Binder side chains at a basic, partly greasy site on a bacterial AraC effector-binding domain

The target was the AraC effector-binding domain-containing protein from bacteria, and the binder was a minibinder of 65 residues. The site poses a mixed chemical problem. Much of it is basic, with target residues K27, R35, R100, R101, R143, K145 and R147 spread across it, so a binder must offer negative charge in several places. Between these lie nonpolar target residues, F26, M29, F30, L31 and M144, which need to be covered by nonpolar side chains. H98, T146 and the glycines G97 and G99 add polar groups and exposed backbone. Structures and outcomes here were all computed, not measured, so every effect on binding is a prediction.

Target sequence: MEIVEAPKVVALPERNYAGIRTVTPFKGMFLVRDRLMKELHARFDQGDTFFRLHVIDMAGEMHVEVGIVTGAAVEPDGRVLPGVLPAGDYATMTYVGHGRRANRTLLEWIRGNDLAMDCVEDPAGDRFGCRYELYRTDPRTERMKTRWQTQLAIRLDR

Starting design: QEEILYAGYLPEEGDNYKLLVDVEEEKKDYQIPLTKKQFEYVVENQDPGVIDKSIFEKLLKESQQ

Predicted structure:
């Protein structure tokens, strides 16, 4: 794993996006991501895609979303719906390589710096105000996911 | 320690499924053709983005037959 941008806190503005939200088991969620990314790219061919984790329940149902940041709010179009990445302070890290190791590194950094995630425990899993992976590498030109440059972002409680 | 490798999978059109594995120690990338049954097994039984080394070795051996 290579860390391209070290863990840090950054203030991010509100961002409109076009997205497709679904429910999937934890196992196989990246297959679901890839399928939704292809569907989204059929309508939105510009900009970086992200994978948003709304609810994490690794033993049950993950509530996930694939999206592309837009300049303005979009109109609903079938499964593609408007969404918003909320403004706030985010813990971010950018990496190439091992996603499990990268997520662990960021979560340990958040805890070690006494930061609180915008996250609430729910009977159906952990519900995040905003947690996502932004893919800076175009998957259509690089098929090996361990070579993607990926930014992790988790909104903080403030 | 953990006996896992970092992996992706690529469902292609039709029944052309591949397992993509990055083996850091070898500085080598593997692209292993999978049958539909093997692909479904990996998706259903492995955590996303990883594969157990033992499962990888088994699938690699089977692909060479």
């Amino acid at each position: 794993m290579e860390i391209v941008e070290a863990p840090k806190v950054v203030a991010l503005p509100e961002r409109n996006y076009a997205g497709i939200r679904t429910v999937t088991p934890f196992k196989g969620m990246f297959l679901v991501r890839d399928r939704l990314m292809k569907e989204l790219h059929a309508r939105f061919d510009q900009g970086d895609t992200f994978f948003r984790l709304h609810v994490i329940d690794m033993a049950g149902e993950m509530h996930v979303e694939v999206g592309i940041v837009t300049g303005a709010a979009v109109e609903p179009d079938g499964r593609v719906l408007p969404g918003v990445l909320p403004a706030g302070d985010y813990a971010t890290m950018t990496y190439v390589g091992h996603g499990r190791r990268a997520n662990r590194t960021l979560l340990e950094w958040i805890r070690g710096n006494d930061l609180a995630m915008d996250c609430v425990e729910d009977p159906a899993g952990d519900r995040f105000g905003c947690r996502y992976e932004l893919y800076r590498t175009d998957p259509r030109t690089e098929r090996m996911k361990t070579r993607w440059q990926t930014q992790l972002a988790i909104r903080l409680d403030r | 320690q953990e006996e896992i490798l970092y992996a992706g999978y690529l469902p292609e059109e039709g029944d052309n499924y591949k397992l993509l594995v990055d083996v850091e120690e070898e500085k080598k990338d593997y692209q292993i053709p999978l049958t539909k049954k093997q692909f479904e097994y990996v998706v259903e039984n492995q955590d996303p983005g990883v594969i157990d080394k033992s499962i990888f070795e088994k699938l690699l051996k089977e692909s060479q037959q």

In the starting design, binder residues F39 and V43 on the helix covered target L31, while P48 in a loop lay against F26, M29 and F30. Binder D47, in the same loop, formed salt bridges with K27 and R100. Across the sheet, binder Y6 lay against H98, D22 hydrogen-bonded to T146, and D29 paired with R147.

The first mutant was D22E/D29Y. D22, on the second strand of the binder, hydrogen-bonded to target T146 and lay against it; D29, on the third strand, touched M144 and formed a salt bridge with R147. As a result of D22E/D29Y, predicted affinity toward the target was plainly lost. E22 had no lasting contact with the target, and Y29 kept M144 but not the salt bridge. The longer glutamate was probably a poorer fit beside T146. The starting design remained the best design so far.

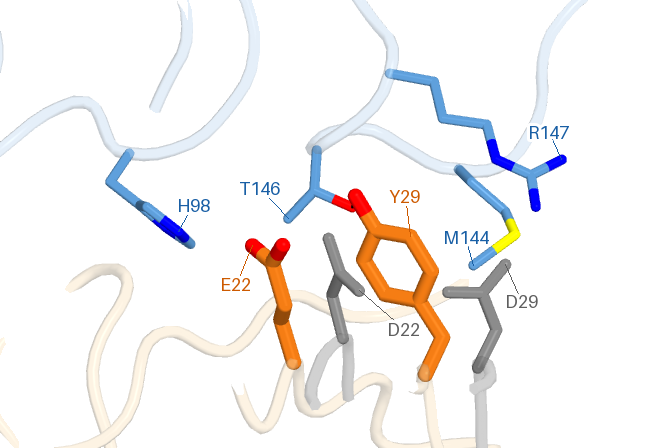
D22E/D29Y at target residues H98, M144, T146 and R147, with the old side chains in gray, the new ones in orange and the target's residues in blue. Only one of the repeated predictions is pictured each time, with dashes for its possible hydrogen bonds; the text counts only contacts that most of the models share.

The next mutant, L10Y/D29F, again changed D29, the partner of target R147, together with L10, a first-strand residue lying against R143. With L10Y/D29F introduced, the predicted affinity of the binder for the target fell far below that of the best design so far. The model gave no reliable placement for the mutant, so its contacts cannot be described. Tyrosine brings a polar hydroxyl to a position held by a nonpolar side chain, which may have counted against it, but the two mutations cannot be separated. Neither was kept.

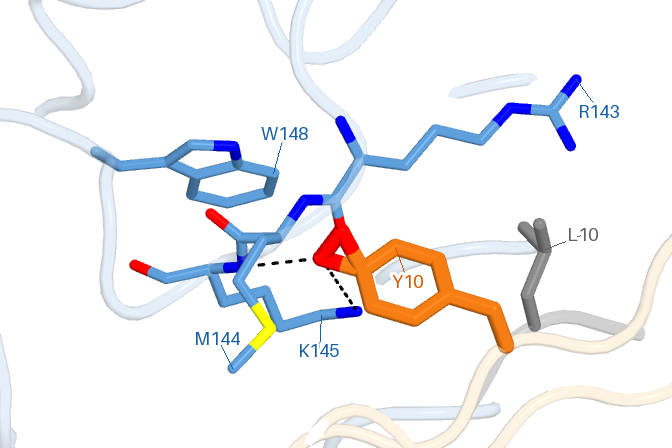
L10Y near target residues R143, M144, K145 and W148.

In Y6Q/D47M, one mutation fell on the first strand, where Y6 lay against target H98, and the other in the loop after the helix, where D47 touched F26 and formed salt bridges with K27 and R100. Predicted binding of this binder to the target, given Y6Q/D47M, dropped by a wide margin. No dependable pose emerged from which to read new contacts. Methionine cannot supply the negative charge that D47 offered to two basic residues, a likely part of the loss, though Y6Q may have shared in it. The starting design still stood.

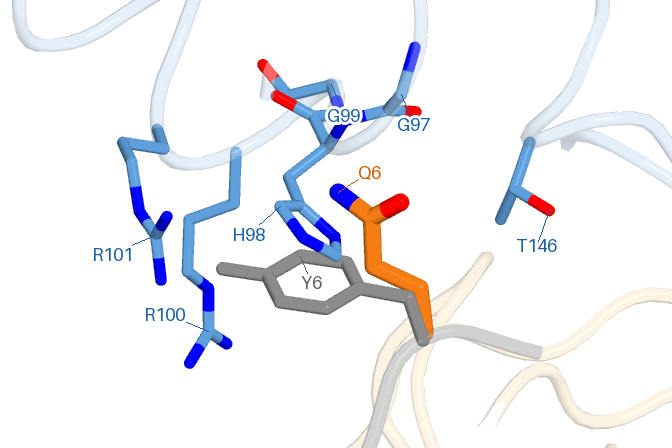
Y6Q laid onto the earlier design's pose, with target residues G97, H98, G99, R100, R101 and T146.

Y9F was a single mutation on the first strand. Y9 made only light contact with the target, at the acidic residue D34. As a result of Y9F, predicted affinity toward the target was lost, to a plain degree. The mutant's position on the target was uncertain, so no contacts could be compared. Since phenylalanine differs from tyrosine only in lacking the hydroxyl, that polar group probably mattered. The mutation was not carried forward.

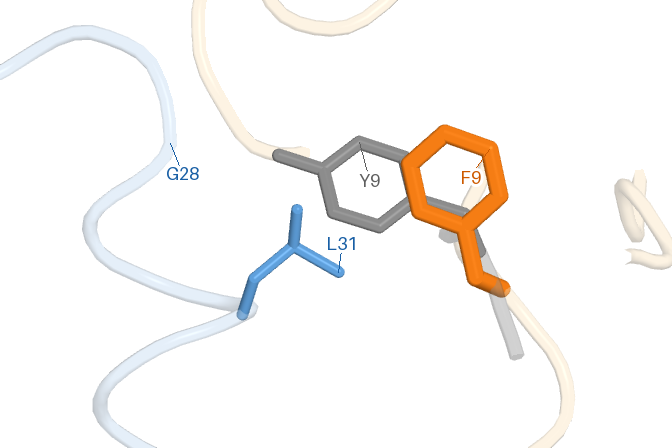
Y9F near target residues G28 and L31.

The mutant Y9W/P48A paired another change at Y9, still only grazing target D34, with one at P48, the loop residue covering F26, M29 and F30. With Y9W/P48A introduced, the predicted affinity of the binder for the target fell steeply. Again the modelled placement was too unsure to yield contacts. Alanine offers less nonpolar surface than proline to this greasy patch, which may explain part of the loss; the share due to Y9W is unknown. Both positions stayed as they were.

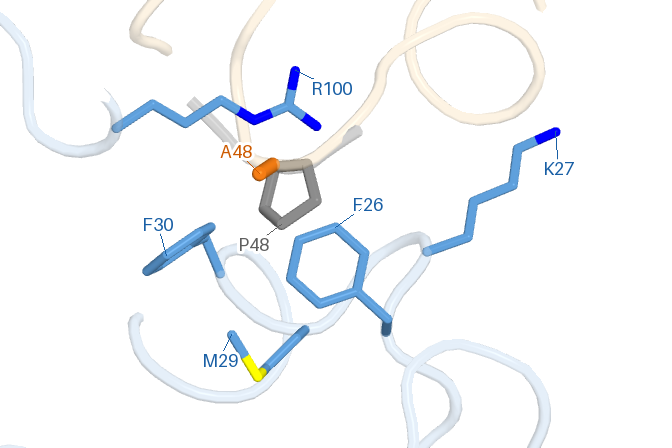
P48A near target residues F26, K27, M29, F30 and R100.

L20Y/D29G changed two neighboring strands. L20, on the second, lay against target R143 and M144; D29, on the third, touched M144 and paired with R147. Predicted binding of this binder to the target, given L20Y/D29G, stayed about level. Y20 kept contact with M144 but not R143, and G29 had no lasting contact at all. Tyrosine's ring can still cover a nonpolar residue such as M144, while the missing salt bridge brought no visible net cost in this pair. The best design so far was left unchanged.

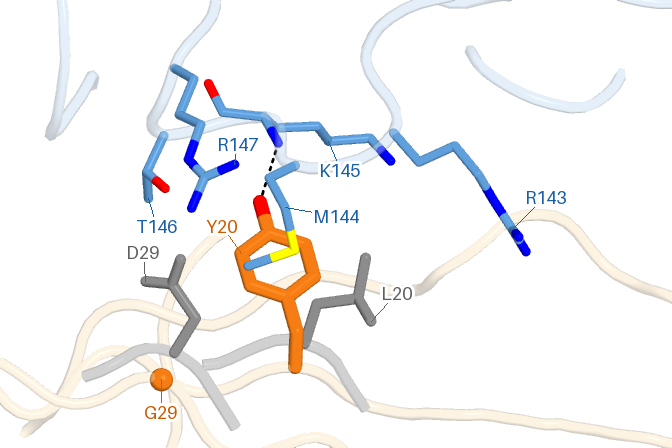
L20Y/D29G near target residues R143, M144, K145, T146 and R147.

Y9M/D47M combined the first-strand tyrosine, in light contact with target D34, and the loop aspartate that touched F26 and bridged to K27 and R100. As a result of Y9M/D47M, predicted affinity toward the target was lost on a large scale. The model could not fix the mutant's position with confidence. Replacing D47 with an uncharged side chain beside two basic residues is a plausible cause, but Y9M also removed the tyrosine hydroxyl. The starting design was retained.

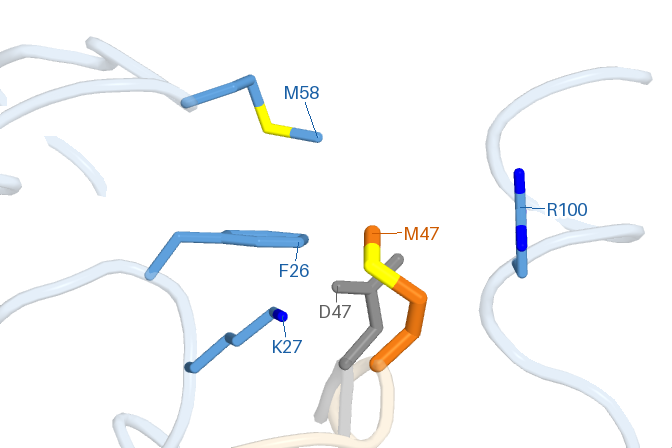
D47M near target residues F26, K27, M58 and R100.

D22T was a single mutation on the second strand, where D22 hydrogen-bonded to target T146 and lay against it. With D22T introduced, the predicted affinity of the binder for the target rose plainly. T22 made the same kinds of contact with T146. Elsewhere, binder Y6 gained contact with G97 and T146, while binder E24 lost its hydrogen bond to H98. Threonine is short and polar, which suits T146, but the nearly unchanged local contacts do not fully account for the gain. D22T was carried forward as the best design so far.

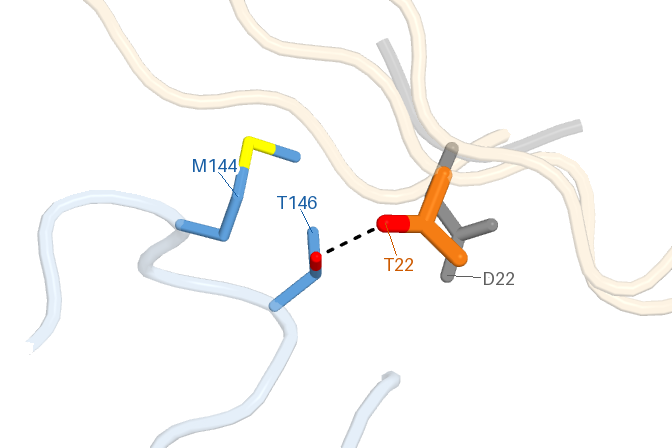
D22T near target residues M144 and T146.

P11Q/V43L was built on that design. P11, on the first strand, had no lasting contact with the target; V43, on the helix, lay against L31. Predicted binding of this binder to the target, given P11Q/V43L, rose by a large margin. Q11 lightly touched L31, R143 and K145, and L43 lightly touched K27, G28 and L31. Along the first strand, the backbone of L5 gained a hydrogen bond to H98, A7 met H98 and Y9 met F30, while Y6 lost its contacts with G97, H98 and T146. The light contacts of the two new side chains do not explain so large a gain, nor show which mutation mattered more. Both were carried forward with T22.

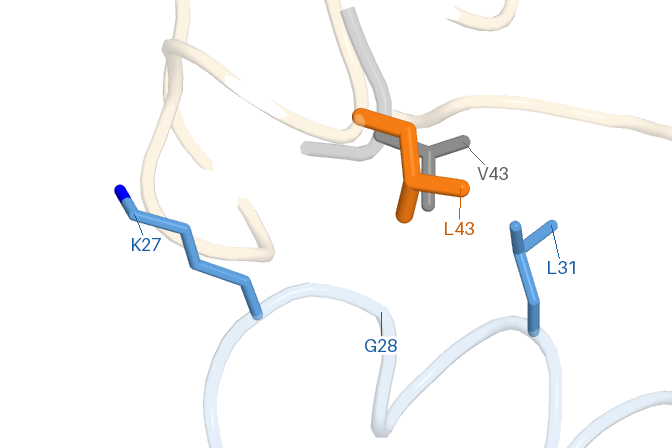
V43L near target residues K27, G28 and L31.

E13K/L43T changed E13, a first-strand residue in a salt bridge with target R143, and L43, the helix residue in light contact with K27, G28 and L31. As a result of E13K/L43T, predicted affinity toward the target was lost heavily. No trustworthy arrangement of the mutant was obtained. Lysine puts a positive charge where R143 had a negative partner, so repulsion is a likely contributor; the effect of L43T cannot be isolated. E13 and L43 were kept.

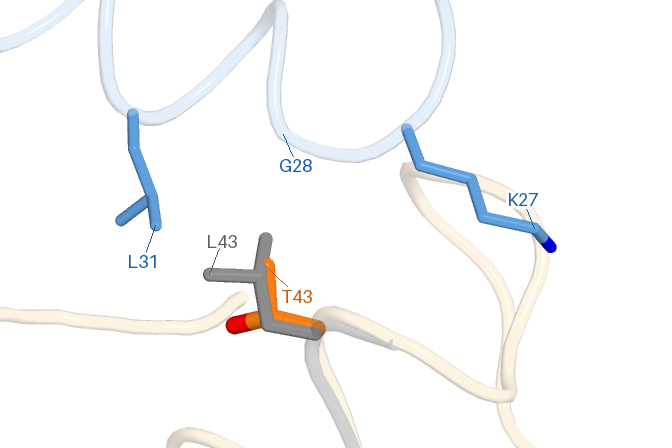
L43T laid onto the earlier design's pose, with target residues K27, G28 and L31.

T22V/D29E returned to two sites on adjacent strands: T22, hydrogen-bonded to target T146, and D29, touching M144 and paired with R147. With T22V/D29E introduced, the predicted affinity of the binder for the target fell plainly. V22 still lay against T146 but lost the hydrogen bond, whereas E29 kept the salt bridge and touched both M144 and R147. Side chains of Y9 and Q11 gained hydrogen bonds to the backbone of G99 and R143, and Q31 gained contact with M144. Valine's lack of a polar group is a likely reason for the fall, despite these gains. T22 and D29 remained.

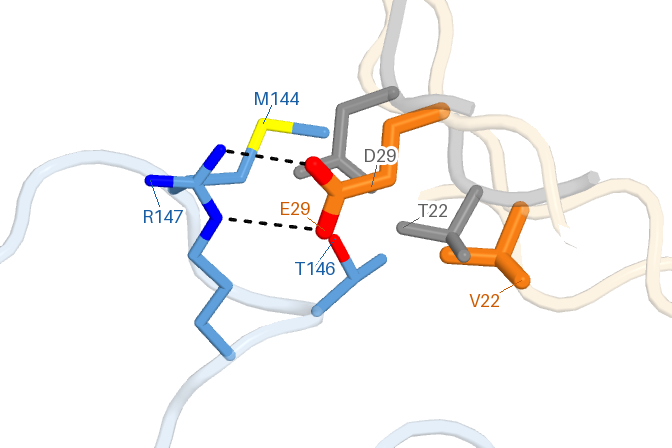
T22V/D29E near target residues M144, T146 and R147.

E13M tested the first-strand glutamate alone, again starting from its salt bridge with target R143. Predicted binding of this binder to the target, given E13M, dropped sharply. M13 had no lasting contact, and binder L20 no longer touched K145. Methionine carries no charge to pair with R143, which probably accounts for much of the loss. E13 was therefore retained in the best design so far.

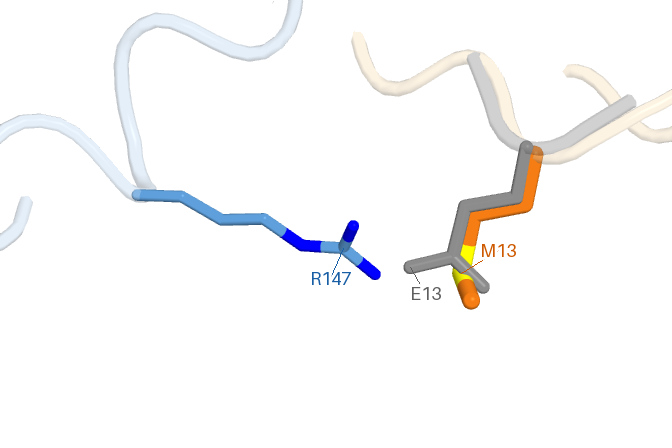
E13M with the old binder laid onto the new pose and target residue R147 drawn.

L5E/T22N changed the first and second strands. L5 lay against target R100 and made a backbone hydrogen bond to H98; T22 touched and hydrogen-bonded to T146. As a result of L5E/T22N, predicted affinity toward the target was plainly gained. E5 kept both earlier contacts and added a salt bridge with R100. N22 kept contact with T146 without the hydrogen bond, while D29 gained one to that residue. The side chains of Y9 and Q11 gained hydrogen bonds to the backbone of G97 and R143. The new charge pairing at R100 is a likely contributor, though the mutations were not separated. Both were carried forward.

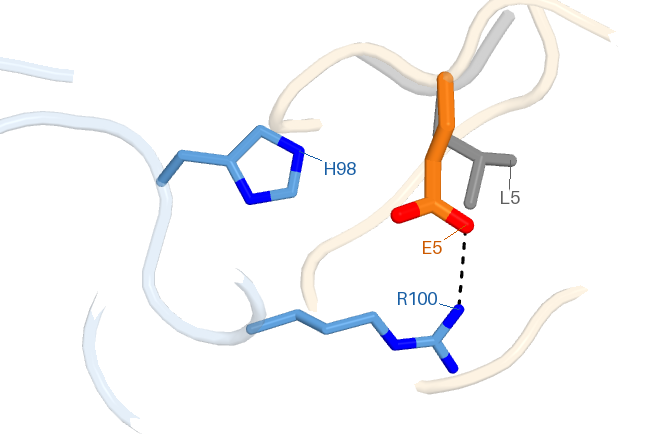
L5E near target residues H98 and R100.

L10F/Q31S changed L10, which covered target L31 and made a backbone hydrogen bond to K145, and Q31, a third-strand residue against M144. With L10F/Q31S introduced, the predicted affinity of the binder for the target held about steady. F10 preserved both contacts, and S31 only grazed M144. Q11 exchanged its hydrogen bond to the R143 backbone for one to K145; Y9 gained one to the G99 backbone, and the Q46 backbone gained one to K27. L43 lost contact with L31. Phenylalanine, like leucine, is nonpolar, consistent with its tolerance beside L31. Neither mutation was adopted.

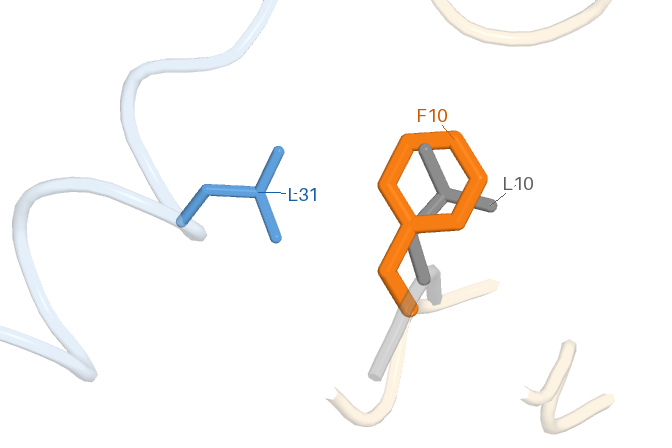
L10F near target residue L31.

Q11E/N22D changed Q11, whose side chain hydrogen-bonded to the backbone of target R143, and N22, which lay against T146. Predicted binding of this binder to the target, given Q11E/N22D, stayed about level. E11 formed a salt bridge with K145, and D22 kept contact with T146. E5 gained contact with H98, but the L10 backbone lost its hydrogen bond to K145. A new charge pair may have been offset by the lost hydrogen bonds. Q11 and N22 were retained.

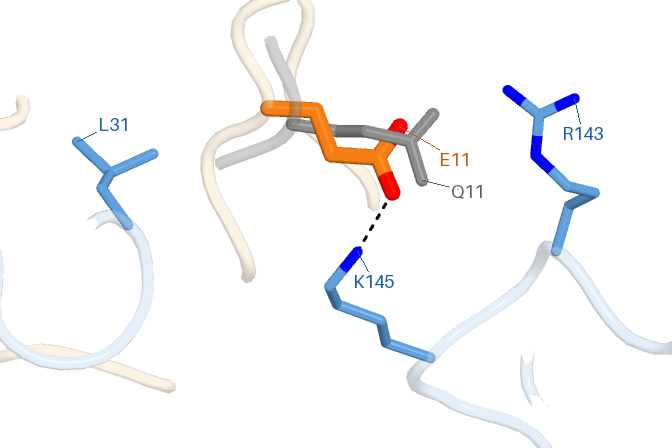
Q11E near target residues L31, R143 and K145.

A7Q/L43D changed A7, a small first-strand residue against target H98, and L43, the helix residue covering L31. As a result of A7Q/L43D, predicted affinity toward the target was lost by a wide margin. Q7 touched G97, H98 and T146 and hydrogen-bonded to the G97 backbone, while Y9 lost its own hydrogen bond there. E5 gained contact with H98, and D43 made only light contact with K27, G28 and L31. A charged aspartate is a poor match for nonpolar L31, a possible reason for the loss, but A7Q may also have contributed. Neither mutation was kept.

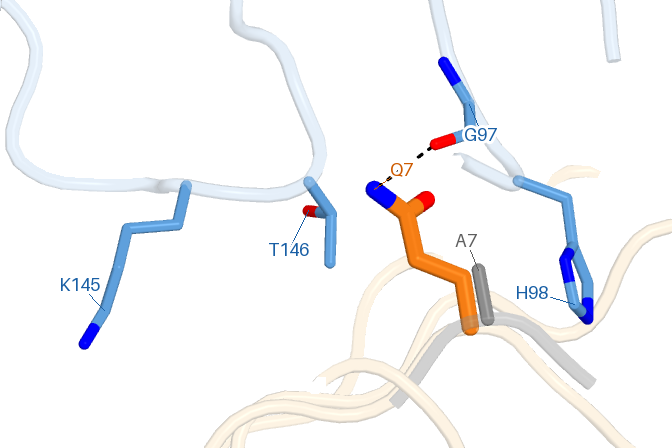
A7Q near target residues G97, H98, K145 and T146.

The best design overall was therefore the L5E/T22N mutant, which differed from the starting design by L5E, P11Q, D22N and V43L. Its predicted affinity was far higher than that of the start.

Best design overall: QEEIEYAGYLQEEGDNYKLLVNVEEEKKDYQIPLTKKQFEYVLENQDPGVIDKSIFEKLLKESQQ

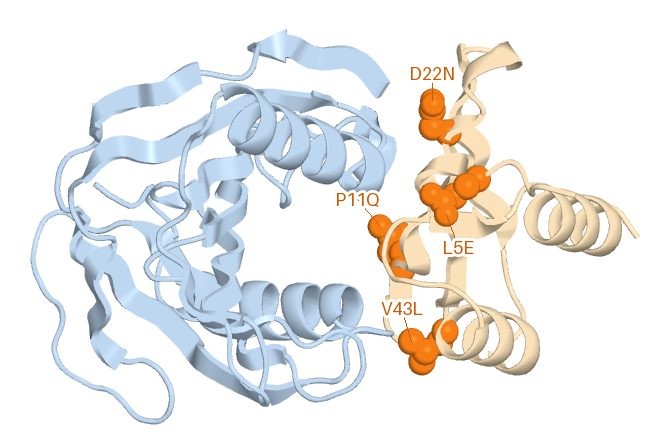
The whole complex, with the target in pale blue, the binder in pale orange and the side chains that differ from the start as orange spheres.

The predictions favor a binder that answers the target's basic residues with well-placed negative charge. E13 has the clearest support: removing its charge, even as a single mutation, was costly at R143. D47 should likewise stay acidic near K27 and R100, although its replacements always came with another mutation. E5 is favored at R100 with similar caution. D29 pairs with R147, but that salt bridge did not prove indispensable, and keeping it in D29E did not prevent a loss.

Position 22 favors a short, polar side chain beside T146, such as threonine or asparagine; longer glutamate and nonpolar valine appeared in weaker mutants. Y9 is best left as tyrosine, since losing its hydroxyl alone was harmful. Q11 suits the R143 backbone, with glutamate a possible alternative near K145.

The greasy patches call for nonpolar cover. Leucine is favored at position 43 against L31, with polar or charged replacements best avoided, and leucine or phenylalanine at position 10. P48 is worth keeping against F26, M29 and F30, and a small residue at position 7 against H98, though neither was tested alone. L20 seems more tolerant. E12, E24, F39 and V50 also touch the target, at R35, at M1 and R101, at L31 and at R100 respectively, but they were never varied, so their importance remains open.